The target was hemerythrin, an oxygen-carrying iron protein from a protostome invertebrate. The site was a helical face that mixed charged side chains with exposed hydrophobic ones, and the binder was an antibody Fv.

Target sequence: MGFPIPDPYCWDTSFRTFYTIIDDEHKTLFNGIFLLTKKDDTDGLNELRRCTGKHFLNEENLMLASQYAGYDEHKAAHTEFIRRLDSWDGDLTYAKKWLVDHIKTIDFKYRGKI

Starting design: VH: QVQLVESGGGVVQPGRSLRLSCASSGFSLYRYFMHWVRQPPGKGLEWVAFIDFDGDNKYYSDSVKGRFTISRDNSKNTVYLQMNSLRAEDTALYYCARSEPSLLSGGGFDYWGQGTLVTVSS VL: EIVLTQSPSSLSASVQDRVTITCRASQVINSYLAWFQQKPGKAPKLLIYAASTLQSGVPSRFRGSGSGTDFTLTISSLQPEDFATYYCQQGYRPPWTFGGGTKVDIK

Co-folded model of the target and the binder:
Amino acid sequence: MGFPIPDPYCWDTSFRTFYTIIDDEHKTLFNGIFLLTKKDDTDGLNELRRCTGKHFLNEENLMLASQYAGYDEHKAAHTEFIRRLDSWDGDLTYAKKWLVDHIKTIDFKYRGKI
Amino acid sequence: QVQLVESGGGVVQPGRSLRLSCASSGFSLYRYFMHWVRQPPGKGLEWVAFIDFDGDNKYYSDSVKGRFTISRDNSKNTVYLQMNSLRAEDTALYYCARSEPSLLSGGGFDYWGQGTLVTVSS
Amino acid sequence: EIVLTQSPSSLSASVQDRVTITCRASQVINSYLAWFQQKPGKAPKLLIYAASTLQSGVPSRFRGSGSGTDFTLTISSLQPEDFATYYCQQGYRPPWTFGGGTKVDIK
Repeated sequence: MGFPIPDPYCWDTSFRTFYTIIDDEHKTLFNGIFLLTKKDDTDGLNELRRCTGKHFLNEENLMLASQYAGYDEHKAAHTEFIRRLDSWDGDLTYAKKWLVDHIKTIDFKYRGKI
Repeated sequence: QVQLVESGGGVVQPGRSLRLSCASSGFSLYRYFMHWVRQPPGKGLEWVAFIDFDGDNKYYSDSVKGRFTISRDNSKNTVYLQMNSLRAEDTALYYCARSEPSLLSGGGFDYWGQGTLVTVSS
Repeated sequence: EIVLTQSPSSLSASVQDRVTITCRASQVINSYLAWFQQKPGKAPKLLIYAASTLQSGVPSRFRGSGSGTDFTLTISSLQPEDFATYYCQQGYRPPWTFGGGTKVDIK
């Protein structure tokens, strides 16, 4: 499963969902992970966890409001990622890859449908 | 130690308003989703309201929607419930509770206060 | 709104009995279910989340199982401190509803 990982790790237009609020939240998640690559500390992790939880809640609510058929699969992916942040083991490679792959495979499925 | 302390409960007449407070200590409030859950005397638990980290997202049970407003002031480590147009069926012990993002989807409220009693009677 | 139906509404049991409580959801909620214990005059205490994950500090005699719509809380050997009311709660979607509760009394 191989989408290019940006270096430096940053959102670019290849990640655009065309939902402005979601795209802005994605930029925040890229920044949160990037900052952890500079300093992997408790404060940075807690901030990433906070931003991720808010983003997942917002995205899931859009899916529910539109009765999106892919909701269950999408929520399961969200739940697994946030679980990994809660039991964080320092695997920044996992986090960087997860966000890229999630946006380009799973989020892209809802374009035009939510 | 993590603590949640509710206050502001009391006896009020129907149609009146009351504001509950939930003071938190021992953790950074802004990191948590916060909820109000109520329990009428001798009855079961009823989820009432939710607020996210900064208050952008709020959810309410159908029984209180339009009458109750949840809010938070993270600089004061406090969550509020403004209860307007109170009815007899709003009589309950009101708890505040927190949830982590991973616990919310798993159904987890890991810390609760001891509750504040609201009695609505004529 | 997702309705959670617990059964039985109450039961009587003896110390060391195996106790089983069920929770049925009105729609599929996958594994997004928690169990709480509440003793008279006390706030609820989280026992199990994500259907089967034991909360830290909770005795291993508590076990959660199930997925989809049918969930079970099992206490393998009831202890005196386990006489309480038990609630299920779903985390699948807001509003995050509770079941009606199951009271476990001493026989």

Every structure and binding effect described here was computed, not measured. Binder residues are marked HC (heavy chain) or LC (light chain), and unmarked residues belong to the target. Numbering is sequential along each chain.

In the starting model, HC Asp52, HC Asp54 and HC Asp56 formed salt bridges with target Lys54. CDR-H1 reached Asn46, Arg50 and Leu57, CDR-H3 lay over Gly53 and Ile82, and the light chain met the stretch from Leu64 to Thr79.

## HC Phe33 to Tyr with HC Ser105 to Lys

HC Phe33 to Tyr with HC Ser105 to Lys was flagged as probably binding far more loosely than the starting design. HC Phe33 in CDR-H1 had rested on Leu57, while HC Ser105 in CDR-H3 had grazed Lys75 and Thr79. The variant could not be placed reliably on the target. A lysine near Lys75 may have been repelled, but neither mutation was tested alone.

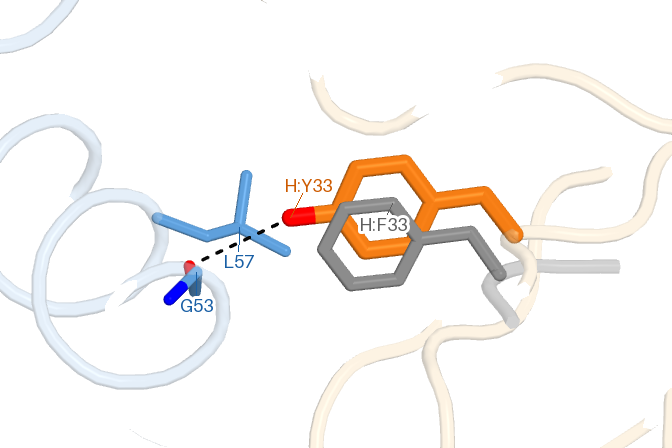
HC Phe33 to Tyr, with the old side chain in gray, the new one in orange, and target Gly53 and Leu57 in blue. Dashes in these pictures mark polar contacts in a single prediction; the text counts only contacts that most of the models share.

## HC Asp54 to Ile

The computed binding call for HC Asp54 to Ile was a large loss. The aspartate had belonged to the acidic CDR-H2 cluster around Lys54, and the variant had no dependable pose. Isoleucine cannot pair with a charge, so the lost salt bridge was a plausible cause.

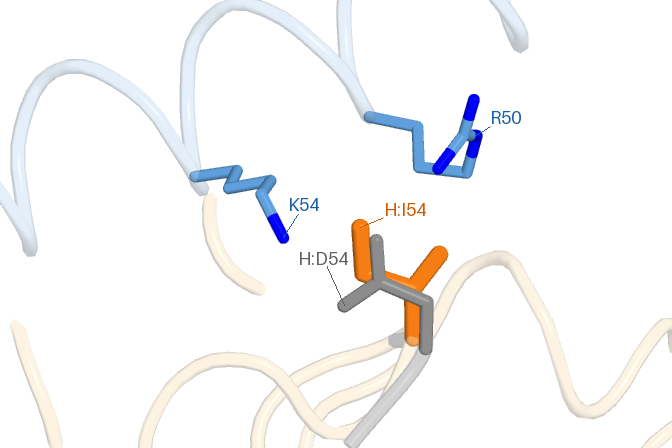
HC Asp54 to Ile, overlaid on the parent pose, with target Arg50 and Lys54.

## HC Ser105 to Leu

The HC Ser105 to Leu variant was predicted to bind far less avidly than the parent sequence. No trustworthy pose emerged, although the serine had only brushed Lys75 and Thr79. Such faint contacts did not explain the drop; perhaps CDR-H3 needed a small residue here to hold its shape.

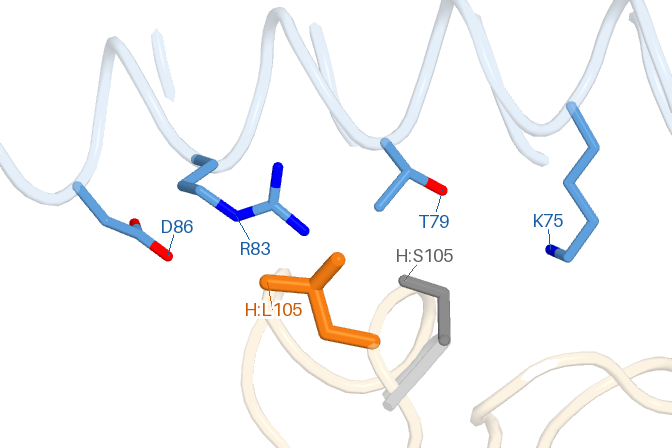
HC Ser105 to Leu, with target Lys75, Thr79, Arg83 and Asp86.

## HC Ser105 to Leu with LC Pro94 to Met

When HC Ser105 to Leu was combined with LC Pro94 to Met, affinity was expected to decrease sharply. LC Pro94 in CDR-L3 had made only glancing contact with Asn61 and Leu64, and the variant's placement was again uncertain. The methionine did not rescue the leucine mutation, and its own effect remained unknown.

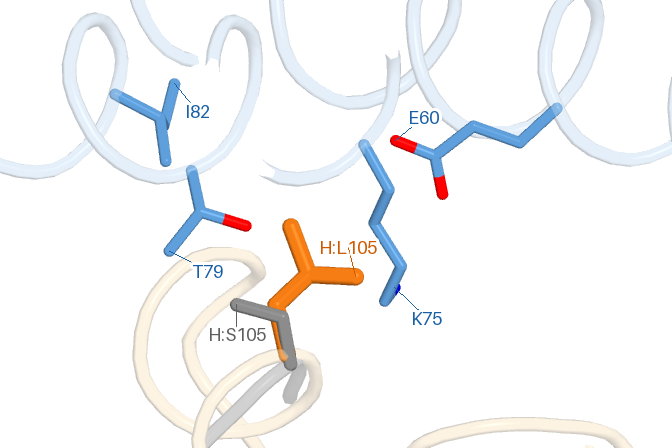
HC Ser105 to Leu, overlaid on the parent pose, with target Glu60, Lys75, Thr79 and Ile82.

## HC Pro101 to Tyr

HC Pro101 to Tyr, placed in the parent sequence, seemed highly favorable to modelled binding. The CDR-H3 proline had covered only Gly53 and Ile82. Tyrosine kept both, extended to Phe56, Leu57, Glu60, His78 and Thr79, hydrogen-bonded to Glu60 and made a backbone hydrogen bond with Arg49. Nearby, HC Glu100 gained a salt bridge with Arg49, and HC Leu103 settled against Thr79.

A ring with a polar tip apparently suited this partly hydrophobic surface, which proline had left underfilled. The variant became the parent sequence.

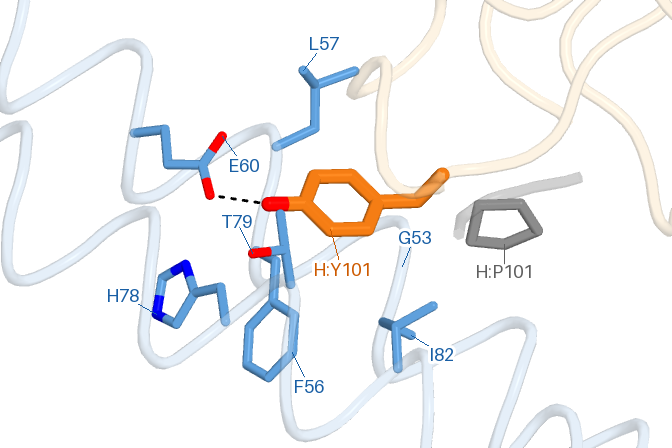
HC Pro101 to Tyr, with target Gly53, Phe56, Leu57, Glu60, His78, Thr79 and Ile82.

## HC Ser102 to Tyr

With HC Ser102 to Tyr in place, predicted binding fell steeply. The new ring pressed against Ile82, which the parent's serine had only skimmed. However, HC Glu100 lost its packing against Arg49, HC Tyr101 lost its backbone hydrogen bond there, and HC Leu103 left Thr79. A second bulky residue probably unseated its CDR-H3 neighbors.

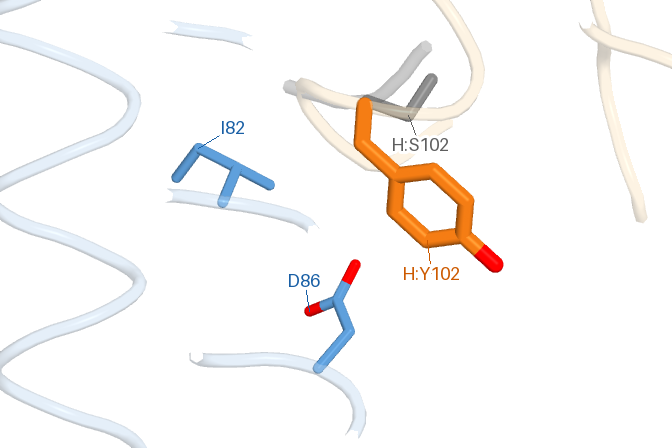
HC Ser102 to Tyr, with target Ile82 and Asp86.

## LC Arg93 to Tyr with LC Trp96 to Gln

The pairing of LC Arg93 to Tyr and LC Trp96 to Gln was flagged as a much looser binder in the prediction. Tyrosine preserved the arginine's contact with Leu64, but glutamine found no stable partner where tryptophan had lightly touched Leu57. The pose shifted, costing CDR-H3 contacts with Arg49 and Leu57. The CDR-L3 tryptophan may have braced the heavy-chain loop, though either mutation could have been responsible.

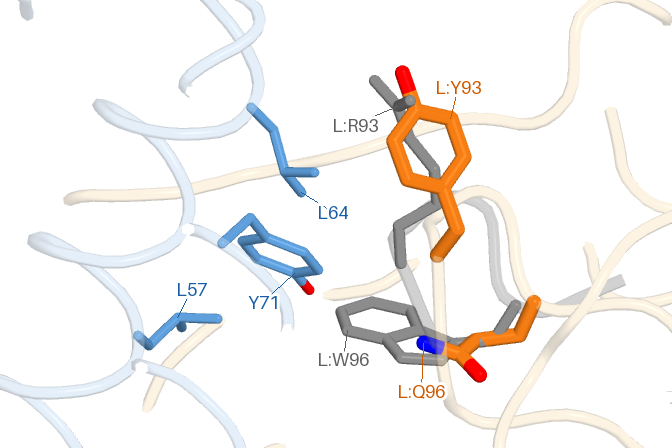
LC Arg93 to Tyr and LC Trp96 to Gln, with target Leu57, Leu64 and Tyr71.

## HC Asp54 to Asn with HC Tyr101 to Trp

For HC Asp54 to Asn with HC Tyr101 to Trp, the predicted result was a large loss of binding. No reliable pose was found. Asparagine removed a charge facing Lys54, while tryptophan put a larger ring near Gly53 and Ile82 and lacked the hydroxyl suited to Glu60. Their effects could not be separated.

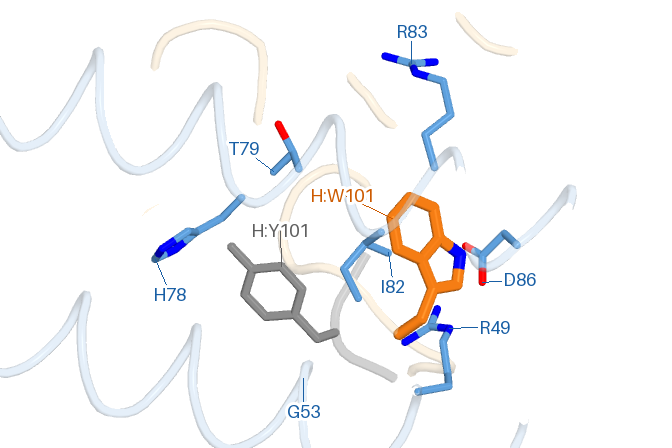
HC Tyr101 to Trp, overlaid on the parent pose, with target residues including Arg49, Gly53, His78 and Ile82.

## HC Tyr101 to Ala

The HC Tyr101 to Ala variant was expected to bind much less avidly than the parent sequence. Alanine retained only the Ile82 contact, giving up the broad packing and the hydrogen bonds to Arg49 and Glu60. HC Leu103 also lost Thr79. This supported the inference that the earlier gain came from the tyrosine side chain, beyond any benefit of removing proline.

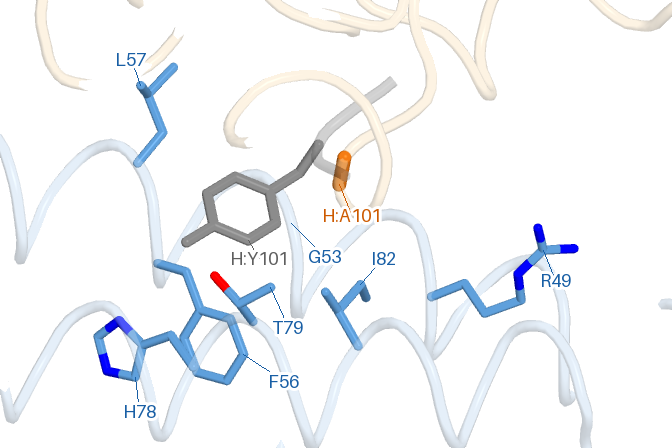
HC Tyr101 to Ala, with target residues including Arg49, Gly53, Phe56, Leu57 and Ile82.

## HC Phe53 to Tyr

In the case of HC Phe53 to Tyr, affinity was predicted to stay about the same. Either ring at this CDR-H2 position lay against Arg50 and Lys54, and the hydroxyl added no new bond. The mutation was not carried forward.

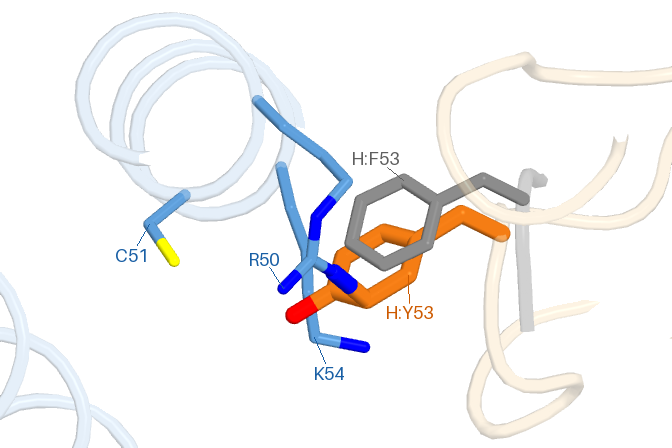
HC Phe53 to Tyr, with target Arg50, Cys51 and Lys54.

## HC Arg31 to Tyr

HC Arg31 to Tyr appeared favorable to computed binding. Tyrosine kept this CDR-H1 position's packing against Asn46 and Arg50, though not its hydrogen bond to Asn46. Its neighbor HC Tyr30 gained hydrogen bonds to Glu47 and Arg50, while the HC Asp52 salt bridge and some CDR-H3 contacts with Arg49 disappeared. Removing a positive charge near Arg49 and Arg50 may have eased repulsion. This variant became the parent sequence.

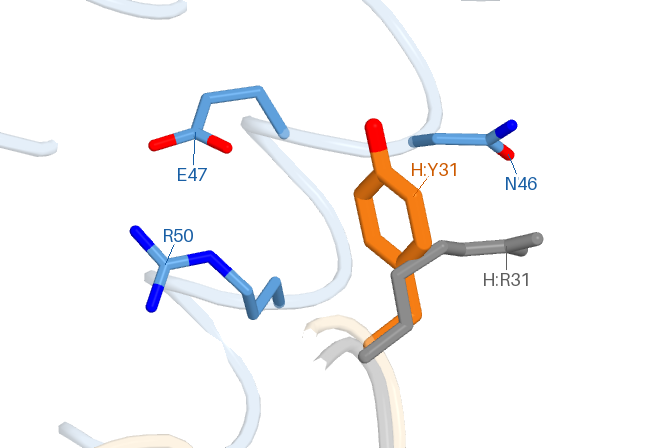
HC Arg31 to Tyr, with target Asn46, Glu47 and Arg50.

## HC Tyr59 to Phe with LC Tyr32 to Ser

With HC Tyr59 to Phe and LC Tyr32 to Ser in place, modelled binding rose. In CDR-H2, phenylalanine gave up the hydrogen bond to Asn61 but still lay against it and added Leu57, a natural partner for a nonpolar ring. In CDR-L1, serine lost the tyrosine's contact with Lys75 and made no lasting replacement. Elsewhere, the HC Asp52 salt bridge with Lys54 returned. Neither mutation could be credited alone, and both entered the parent sequence.

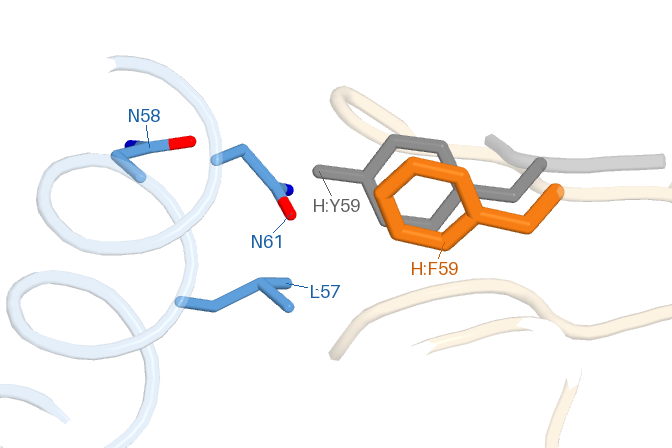
HC Tyr59 to Phe, with target Leu57, Asn58 and Asn61.

## HC Tyr30 to Glu with LC Tyr92 to Arg

HC Tyr30 to Glu with LC Tyr92 to Arg was flagged for far looser predicted binding than the parent sequence. Glutamate scarcely reached Arg50, whereas HC Tyr30 had packed and hydrogen-bonded with both Glu47 and Arg50. In CDR-L3, arginine stayed against Tyr71 and formed a salt bridge with Asp72, but lost the contacts with Lys75. The new charge pair apparently could not offset these losses.

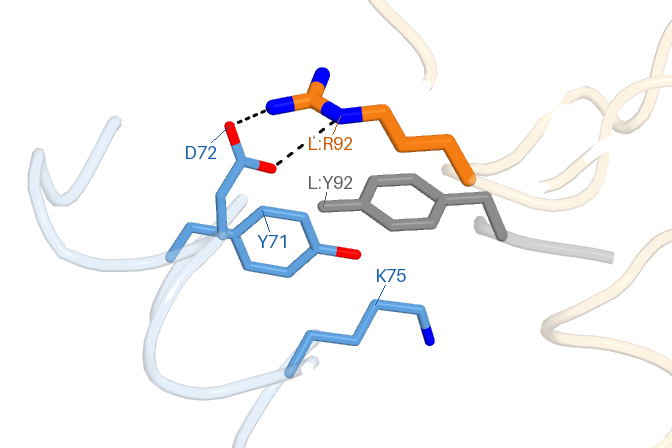
LC Tyr92 to Arg, with target Tyr71, Asp72 and Lys75.

## HC Tyr30 to Asp

The computed binding call for HC Tyr30 to Asp was a loss. The short aspartate lost Glu47 and only grazed Arg50, and the hydrogen bond from HC Ser105 to Thr79 also went. An acid might have seemed a good match for Arg50, but it probably sacrificed too much ring packing and may have been repelled by Glu47.

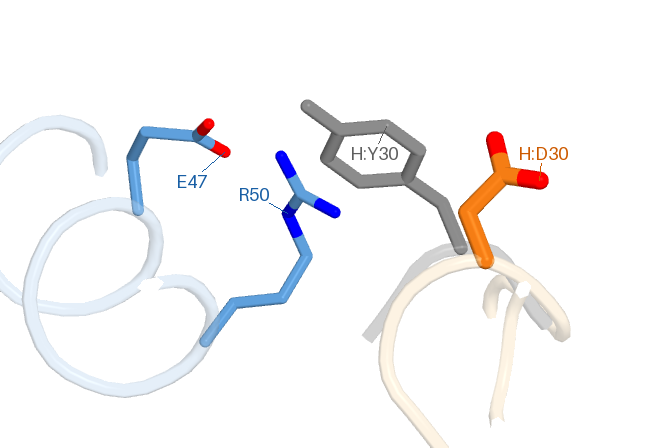
HC Tyr30 to Asp, with target Glu47 and Arg50.

## The resulting design

The best design carried HC Arg31 to Tyr, HC Tyr59 to Phe, HC Pro101 to Tyr and LC Tyr32 to Ser. It was predicted to bind far better than the starting design, and its interface was modelled with confidence.

Final sequence: VH: QVQLVESGGGVVQPGRSLRLSCASSGFSLYYYFMHWVRQPPGKGLEWVAFIDFDGDNKFYSDSVKGRFTISRDNSKNTVYLQMNSLRAEDTALYYCARSEYSLLSGGGFDYWGQGTLVTVSS VL: EIVLTQSPSSLSASVQDRVTITCRASQVINSSLAWFQQKPGKAPKLLIYAASTLQSGVPSRFRGSGSGTDFTLTISSLQPEDFATYYCQQGYRPPWTFGGGTKVDIK

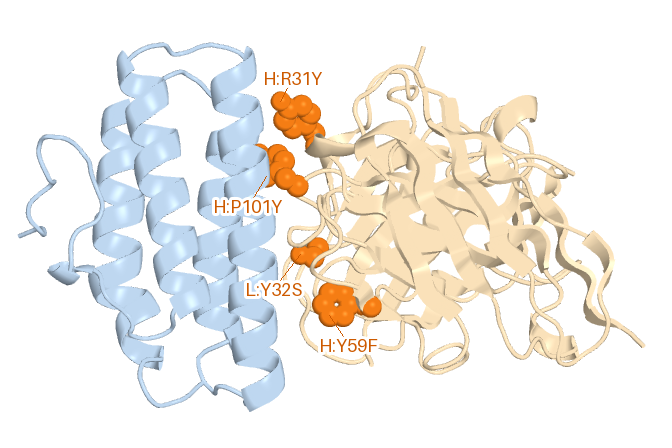
The final complex, with the target in pale blue, the binder in pale orange and the mutated side chains as orange spheres.

The predictions most clearly favored tyrosine at HC position 101, over both proline and alanine. Its partners varied between models, but in the final one it lay against Arg49, Gly53, Ile82 and Leu85 and hydrogen-bonded to the backbone of Ile82 and Asp86. They also favored tyrosines at HC positions 30 and 31 beside Arg50, and keeping the CDR-H2 aspartates around Lys54. HC position 53 accepted phenylalanine or tyrosine. HC Phe50, HC Phe59 and HC Leu104 gave Leu57 nonpolar cover, while LC Tyr92 held Tyr71, Asp72 and Lys75.

The predictions disfavored bulky replacements for HC Ser102 and HC Ser105, an uncharged residue in place of HC Asp54, and an acid in place of HC Tyr30. Mutations in CDR-L3 also fared poorly, but each came with a second change, so the evidence against them individually was weaker.